Side-chain variants of a minibinder against ribosomal protein bL9

The target was large ribosomal subunit protein bL9 from the Terrabacteria group.

Target sequence: MKVILLQDVKNLGKKNDLVEVAEGYARNYLIPRGLAAEATAANLRQRDHSLKAESRRRQREEEQAQAAAAKLQGQRIVIRVKAGEGGRLFGSVTSADIAREVERQAGVSLDKRRIELEEPIKAVGTYEVPVKLHPGVQATLAVQVVGDA

Starting binder sequence: SEQDRRREAIISALIRVIYVLARGYDRVQESGASEEDKERLERRWDEAQAAMARVGIGGDVSEAEFQRRLRVLLRRLRQFRRVVRKYLREVFQ

Co-folded model of the target and the binder:
């Protein structure tokens, strides 16, 4: 008989898989233990709805990331910090600082973990800082660190 | 077919054995056994259930392959039973 898995079952399949199994195995083990549901028309419709909703959510997330990348790729982010002679900062500019200024200046909410900065910025200058917005969606920030008198 | 009926009877008997062993498993997991022992037993239980899944797969399975899967399952169930009985004796002496 055909069943829809409600969770991953090793050697049988993953959650939402439609699998063919022995009837006694399904009726006496998988279904009573909540590991699978009978592949009725109602259960197949619910499975299809859930898969479509997940697919649409993933597509919207990718589209939002692409829109954010387009905004960031054309925009310079200016960070003003105190610097001494020779342009060395008294502190540093971190990924958290960059994320905060991106939100303030470009209106893009950005997780600091997605900013690929090997080490904090310690000098004035212009920096090309990669950001990973989504799998397959990247942008490069043009971060300008300037001295504040 | 007669082969299909025989395989279903075997599967039904094995499921009854699995339910008995599941009760023993639950008793050990709810006991004062060490977390390491509980994890070790859980891994063996997962292996037994994975072996049962191989036997429970439908479709055209050769008799040789069915018997191979059945031998693996029976070995896993015997090993699991021995371990569960050991832990229950040590915990509930």
């Amino acid at each position: 008989m055909k069943v829809i898995l409600l969770q991953d079952v090793k050697n049988l399949g993953k959650k939402n898989d439609l699998v063919e199994v022995a009837e006694g195995y399904a009726r006496n083990y998988l279904i009573p233990r909540g590991l699978a549901a009978e592949a009725t028309a109602a259960n197949l419709r619910q499975r299809d709805h859930s898969l479509k909703a997940e697919s649409r959510r993933r597509q919207r997330e990718e589209e939002q990331a692409q829109a954010a990348a387009a905004k960031l790729q054309g925009q310079r982010i200016v960070i003003r910090v105190k610097a001494g002679e020779g342009g060395r900062l008294f502190g540093s500019v971190t990924s958290a600082d960059i994320a905060r200024e991106v939100e303030r200046q470009a209106g893009v909410s950005l997780d600091k973990r997605r900013i690929e900065l090997e080490e904090p910025i310690k000098a004035v200058g212009t920096y090309e800082v990669p950001v990973k917005l989504h799998p397959g969606v990247q942008a490069t920030l043009a971060v300008q660190v300037v001295g504040d008198a | 077919s007669e082969q299909d009926r025989r395989r279903e009877a075997i599967i039904s008997a094995l499921i009854r054995v699995i339910y008995v062993l599941a009760r023993g498993y639950d008793r050990v997991q709810e006991s004062g056994a060490s977390e390491e022992d509980k994890e070790r037993l859980e891994r063996r239980w997962d292996e037994a259930q994975a072996a049962m899944a191989r036997v429970g797969i439908g479709g055209d399975v050769s008799e040789a392959e069915f018997q191979r899967r059945l031998r693996v399952l029976l070995r896993r169930l015997r090993q699991f039973r021995r371990v569960v009985r050991k832990y229950l004796r040590e915990v509930f002496q």

Every structure described here was computed, and every binding outcome was inferred from those structures rather than measured.

The first round applied Q49Y, in the binder's second helix, and predicted binding was reduced. In the starting design, which served as the template, the glutamine formed a hydrogen bond with target Y29. With tyrosine in its place, the binder could not be placed reliably on the target, so there were no new contacts to examine. Tyrosine can also form hydrogen bonds, but it carries its polar group at the end of a large, rigid ring, and there may have been too little room for that ring beside Y29. The template kept Q49.

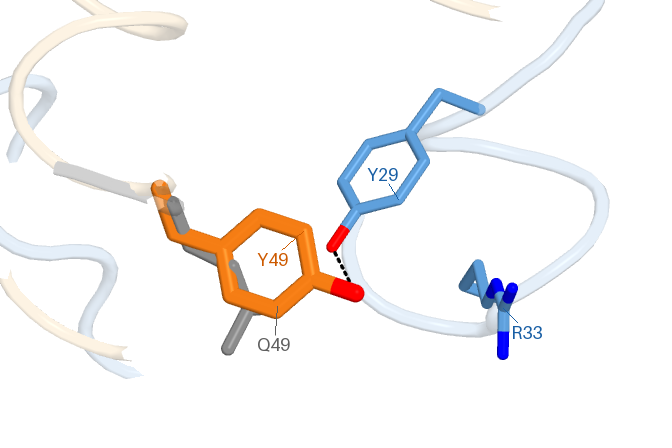
Q49Y beside target Y29 and R33, with the old side chain in gray, the new one in orange and the target's residues in blue. Here and below, any dashes link polar atoms that lie close in one sampled model; some don't hold up in repeat predictions, and the text doesn't count them.

The second round made I11V in the first helix, a mutation that was expected to hurt. Binder I11 rested against the ring of target Y25, whereas the valine variant yielded no trustworthy model of the complex. Valine retains the branching and hydrophobic character of isoleucine but is a carbon shorter. The result therefore suggested that reach mattered here, and that a nonpolar side chain had to be long enough to meet the ring. Isoleucine was retained.

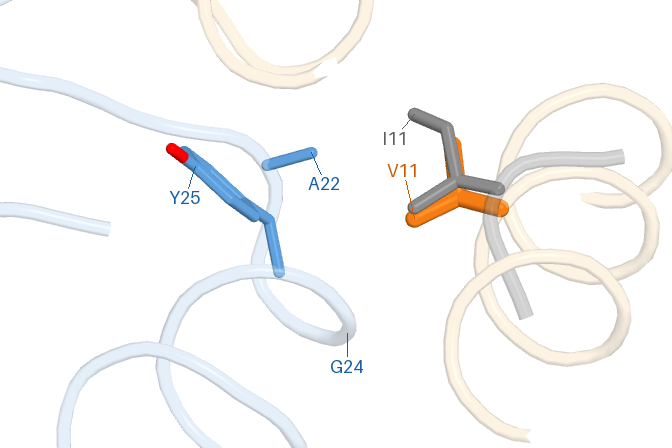
I11V on the binder, shown with target A22, G24 and Y25.

With Y19F, farther along the first helix, predicted binding was also reduced. Binder Y19 had two roles in the template: it lay against target Y29 and made a hydrogen bond to the backbone of target N28. Phenylalanine preserves the ring but lacks the hydroxyl, which pointed to the loss of that hydrogen bond as a likely cause. The variant's position on the target was too uncertain to confirm this, and the mutation was set aside.

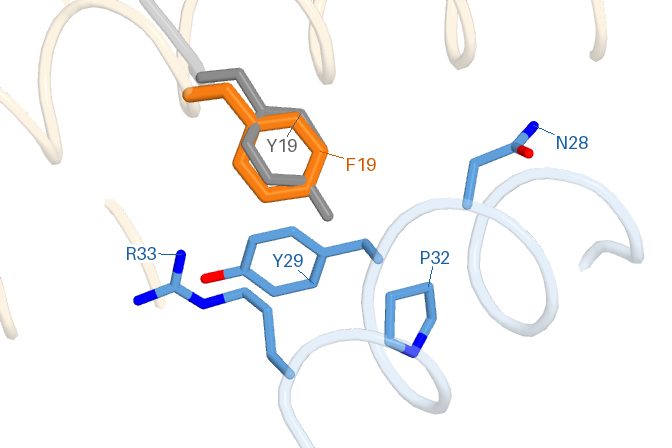
Y19F with the target residues N28, Y29, P32 and R33.

The fourth round introduced A53L in the second helix, and it too was expected to hurt. The methyl group of binder A53 sat against N11, in a loop of the target. No dependable bound arrangement emerged for the leucine variant. Where an alanine already touches the opposing surface, a larger side chain can push the partners apart, and such crowding was a plausible explanation here. The starting design remained the template.

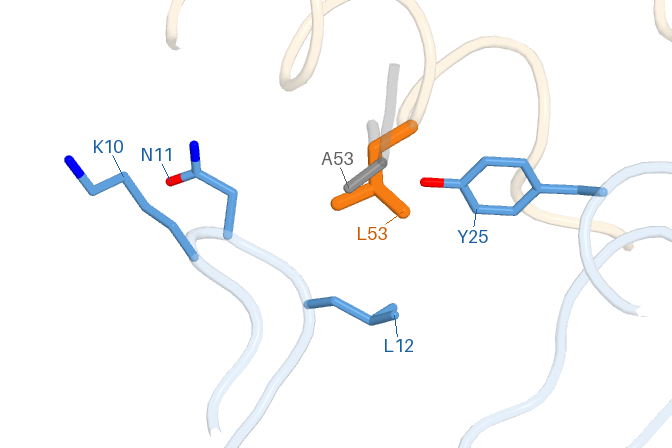
A53L alongside K10, N11, L12 and Y25 of the target.

Next came I18L, in the first helix, which improved predicted binding. Both the old and the new side chain made nonpolar contact with target Y29. Elsewhere, binder E8 gained a contact with target A22. Leucine and isoleucine have the same composition, but leucine branches farther from the backbone and is generally more comfortable in a helix. A better fit against the ring or a steadier helix could have accounted for the gain, although the contacts did not distinguish between them. The I18L variant became the template.

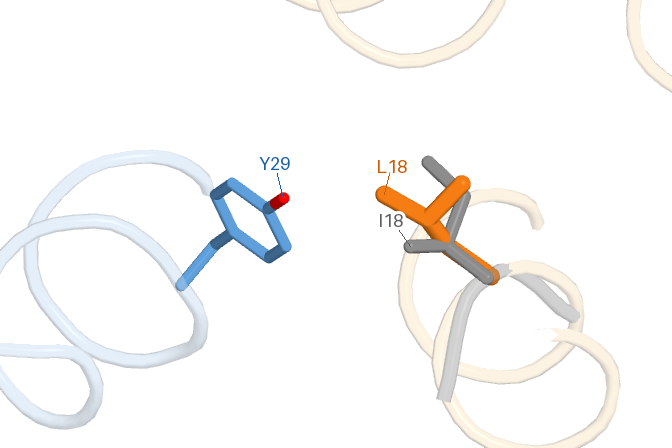
I18L next to target Y29.

In the sixth round, G56M at the end of the second helix reduced predicted binding. Binder G56 had formed a backbone-to-backbone hydrogen bond with target A22, and the methionine instead leaned on target Y25. The effects spread along the first helix. Binder I15 gained contact with target G24, binder A22 met target R33, and binder D26 formed a salt bridge with that arginine. Meanwhile, binder E8 lost its contacts with target A22 and E23, including a hydrogen bond to the E23 backbone. Glycine probably allowed a close approach of the two main chains, and the added side-chain contacts apparently did not make up for losing it. G56 stayed.

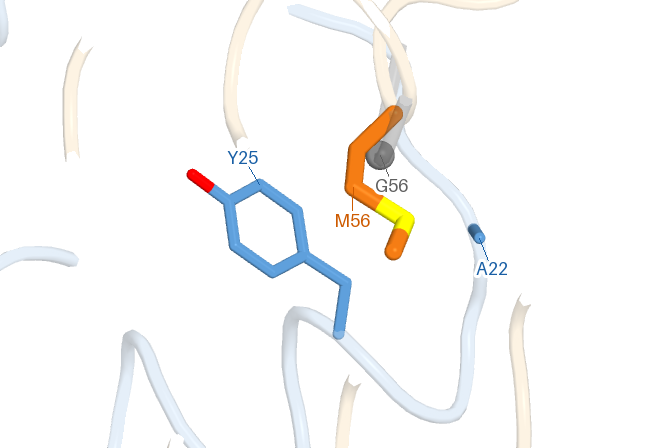
G56M, drawn with A22 and Y25 of the target.

The seventh round tested I11W, and predicted binding was greatly reduced. The isoleucine's contact with target Y25 gave way to a complex that could not be modelled with any certainty. The bulky indole ring was presumably more than the site could hold. Taken with the valine result, this suggested a narrow size preference at binder position 11, since both a smaller and a much larger hydrophobic residue fared worse than isoleucine. The template was left as it was.

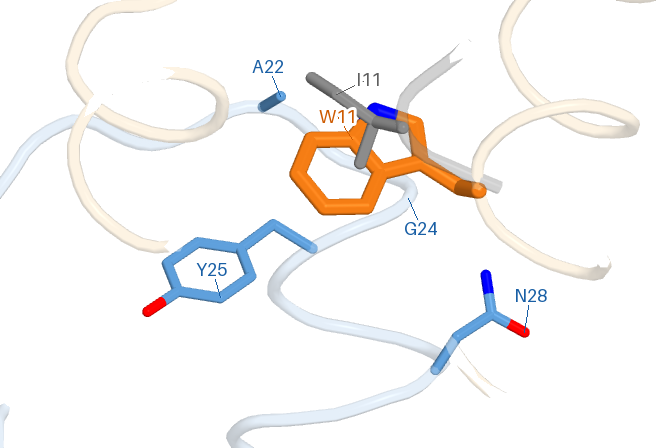
I11W among target residues A22, G24, Y25 and N28.

The eighth round brought I57Q, in the loop after the second helix, and this mutation was expected to help. Binder I57 had only grazed target N11, L12, E20, V21 and A22. Glutamine made a hydrogen bond to the backbone of target N11. Exposed backbone groups in a loop offer polar partners that a hydrocarbon side chain cannot satisfy, so a flexible amide probably suited this spot better. I57Q joined I18L in the template.

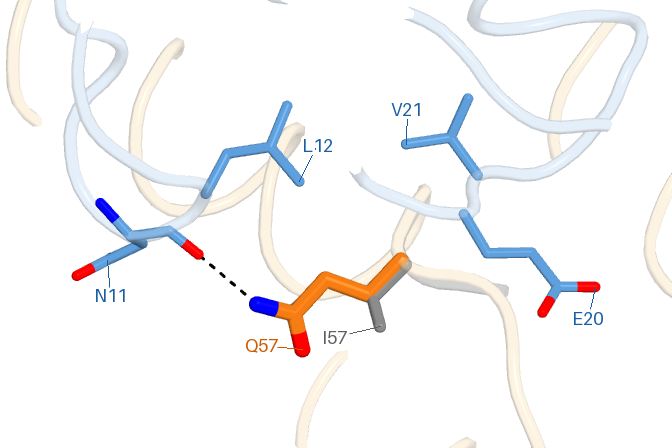
I57Q in the company of target N11, L12, E20 and V21.

Y19H, in the ninth round, left predicted binding essentially unchanged. Histidine preserved the hydrogen bond to the backbone of target N28 but gave up the tyrosine's packing against target Y29. This complemented the earlier phenylalanine variant: a ring that could donate a hydrogen bond was tolerated, while a ring that could not was unfavorable. In these templates, the polar group appeared to matter more than the contact with Y29. With no clear gain, the template kept Y19.

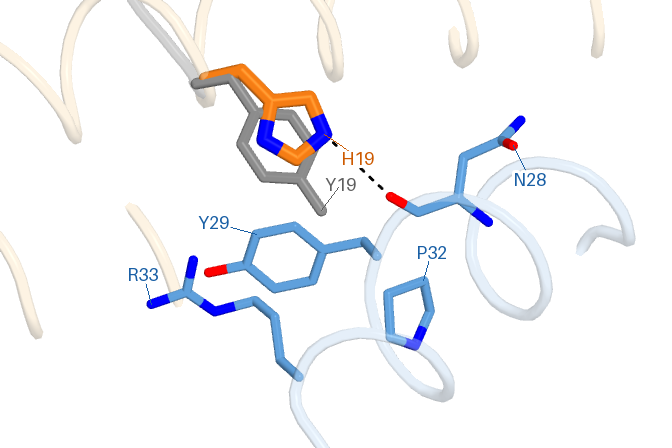
Y19H viewed with target N28, Y29, P32 and R33.

The tenth round placed I15S in the first helix, and predicted binding was improved. Binder I15 had lain against target Y25, N28 and Y29, whereas serine made only glancing contact with these residues and with target G24. The new interactions appeared at neighboring positions. Binder I11 reached target A22, and binder S12 formed hydrogen bonds with target N28 through both its backbone and its side chain, although binder Y19 lost its bond to the N28 backbone. One reading was that the isoleucine had acted as a spacer, and that removing its bulk let the helix settle so that S12 took over the engagement of N28. I15S was carried forward with I18L and I57Q.

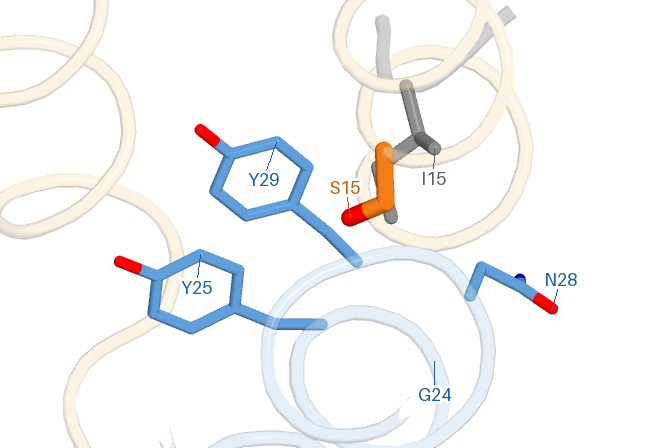
I15S with G24, Y25, N28 and Y29 of the target.

G58K, in the binder loop, was expected neither to help nor to hurt. The backbone-to-backbone hydrogen bond with target E20 survived, and the lysine added contacts with E20 and V21 on a target strand. No salt bridge appeared, despite the opposite charges of lysine and glutamate. The useful interaction at this position seemed to belong to the main chain, which either residue could supply. The mutation was not adopted.

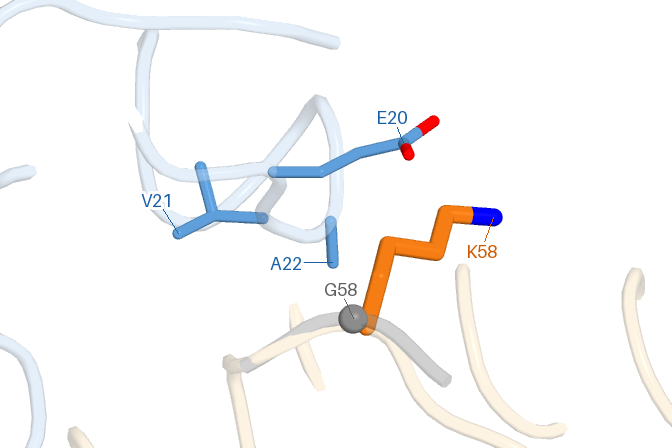
G58K beside target E20, V21 and A22.

The twelfth round made W45H in the second helix, with little change in predicted binding. Binder W45 had rested on target Y29, while the smaller histidine merely brushed Y29 and R33 of the target. The tryptophan contact thus appeared dispensable, perhaps because binder L18, Y19 and Q49 also bordered the same ring in the template. W45 was kept.

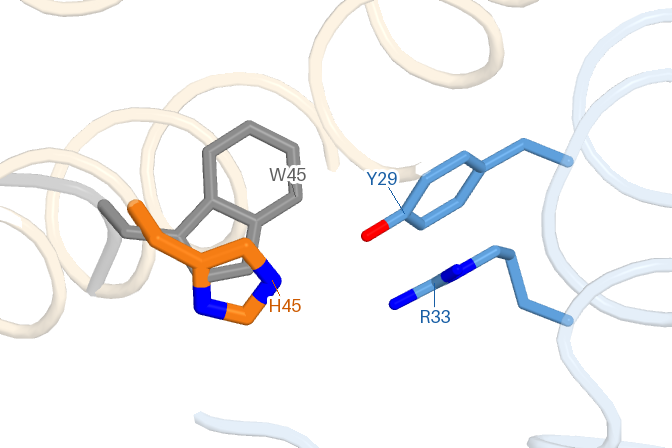
W45H together with target Y29 and R33.

After A50S, also in the second helix, predicted binding was about the same. Like alanine, the serine touched target K10 and used its backbone to form a hydrogen bond with target N11. Its hydroxyl made a further bond to N11. A polar group must give up interactions with water to bond across an interface, which may explain why the addition brought no evident benefit. The template retained alanine.

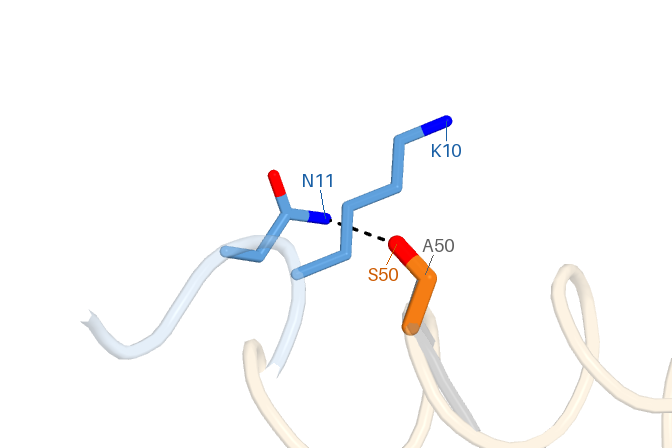
A50S shown against K10 and N11 of the target.

The fourteenth round tried E8H, early in the first helix, and predicted binding held roughly level. Binder E8 had a hydrogen bond to the backbone of target G24, but histidine found no consistent partner. The side-chain hydrogen bond between binder S12 and target N28 was lost as well. The contacts did not explain why these losses were tolerated, and E8 remained in the template.

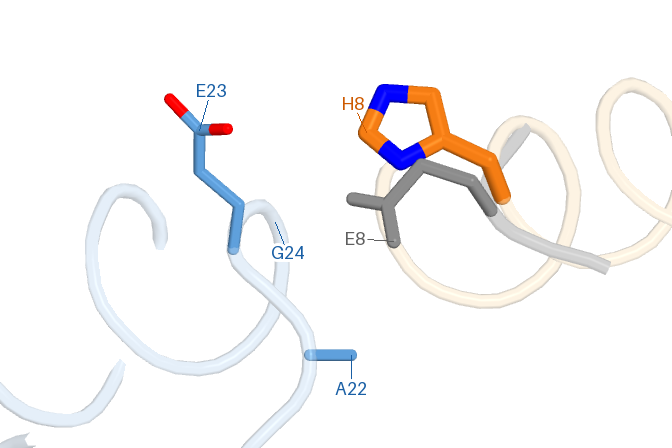
E8H near target A22, E23 and G24.

Q49V, in the fifteenth round, made no appreciable difference to predicted binding. In this template, binder Q49 both touched target Y29 and formed a hydrogen bond with it, while valine scarcely reached target V9 and Y29. The hydrogen bond was therefore apparently not essential. This made excess bulk a likelier cause of the earlier Q49Y result than loss of the amide, though the two mutations were made in different templates. Glutamine was retained.

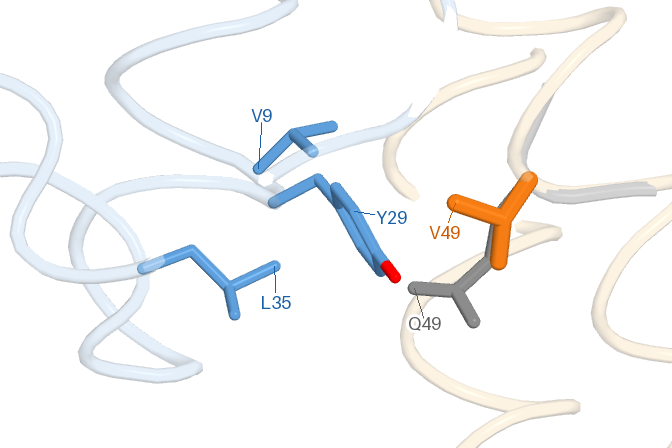
Q49V with target V9, Y29 and L35.

The best design overall carried I15S/I18L/I57Q, and its predicted binding was greatly improved over that of the starting design. Its interface was modelled with confidence.

Final binder sequence: SEQDRRREAIISALSRVLYVLARGYDRVQESGASEEDKERLERRWDEAQAAMARVGQGGDVSEAEFQRRLRVLLRRLRQFRRVVRKYLREVFQ

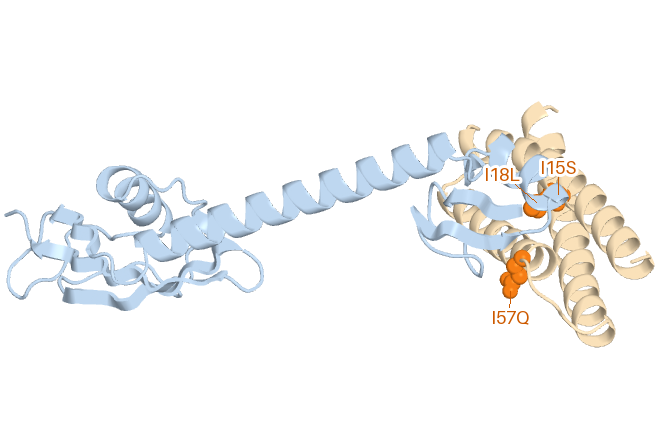
The whole final complex, with the target in pale blue, the binder in pale orange and the side chains that differ from the start as orange spheres.

Taken together, the predictions favored a binder that met target Y25 and Y29 with medium-sized aliphatic side chains: isoleucine at binder position 11 and leucine at 18. They favored a small residue, serine, at position 15, with neighboring S12 engaging target N28, and a glutamine at 57 that could bond to the backbone of target N11. At position 19, tyrosine or histidine was preferable to phenylalanine, although that comparison preceded I15S, and in the final model Y19 lay against target Y29, P32 and R33 without its earlier hydrogen bond. That model also placed binder M52 on target Y25, binder R54 on target N11 and binder D26 in a salt bridge with target R33, but these positions were never varied.

Along the target's main chain, the favored designs kept backbone hydrogen bonds from binder G56 to target A22 and from binder position 58 to target E20. Binder positions 8, 45, 49, 50 and 58 each tolerated a substitution without clear benefit. The changes to avoid, by these predictions, were added bulk at positions 49, 53 and 56, and either shortening or, above all, greatly enlarging the side chain at position 11.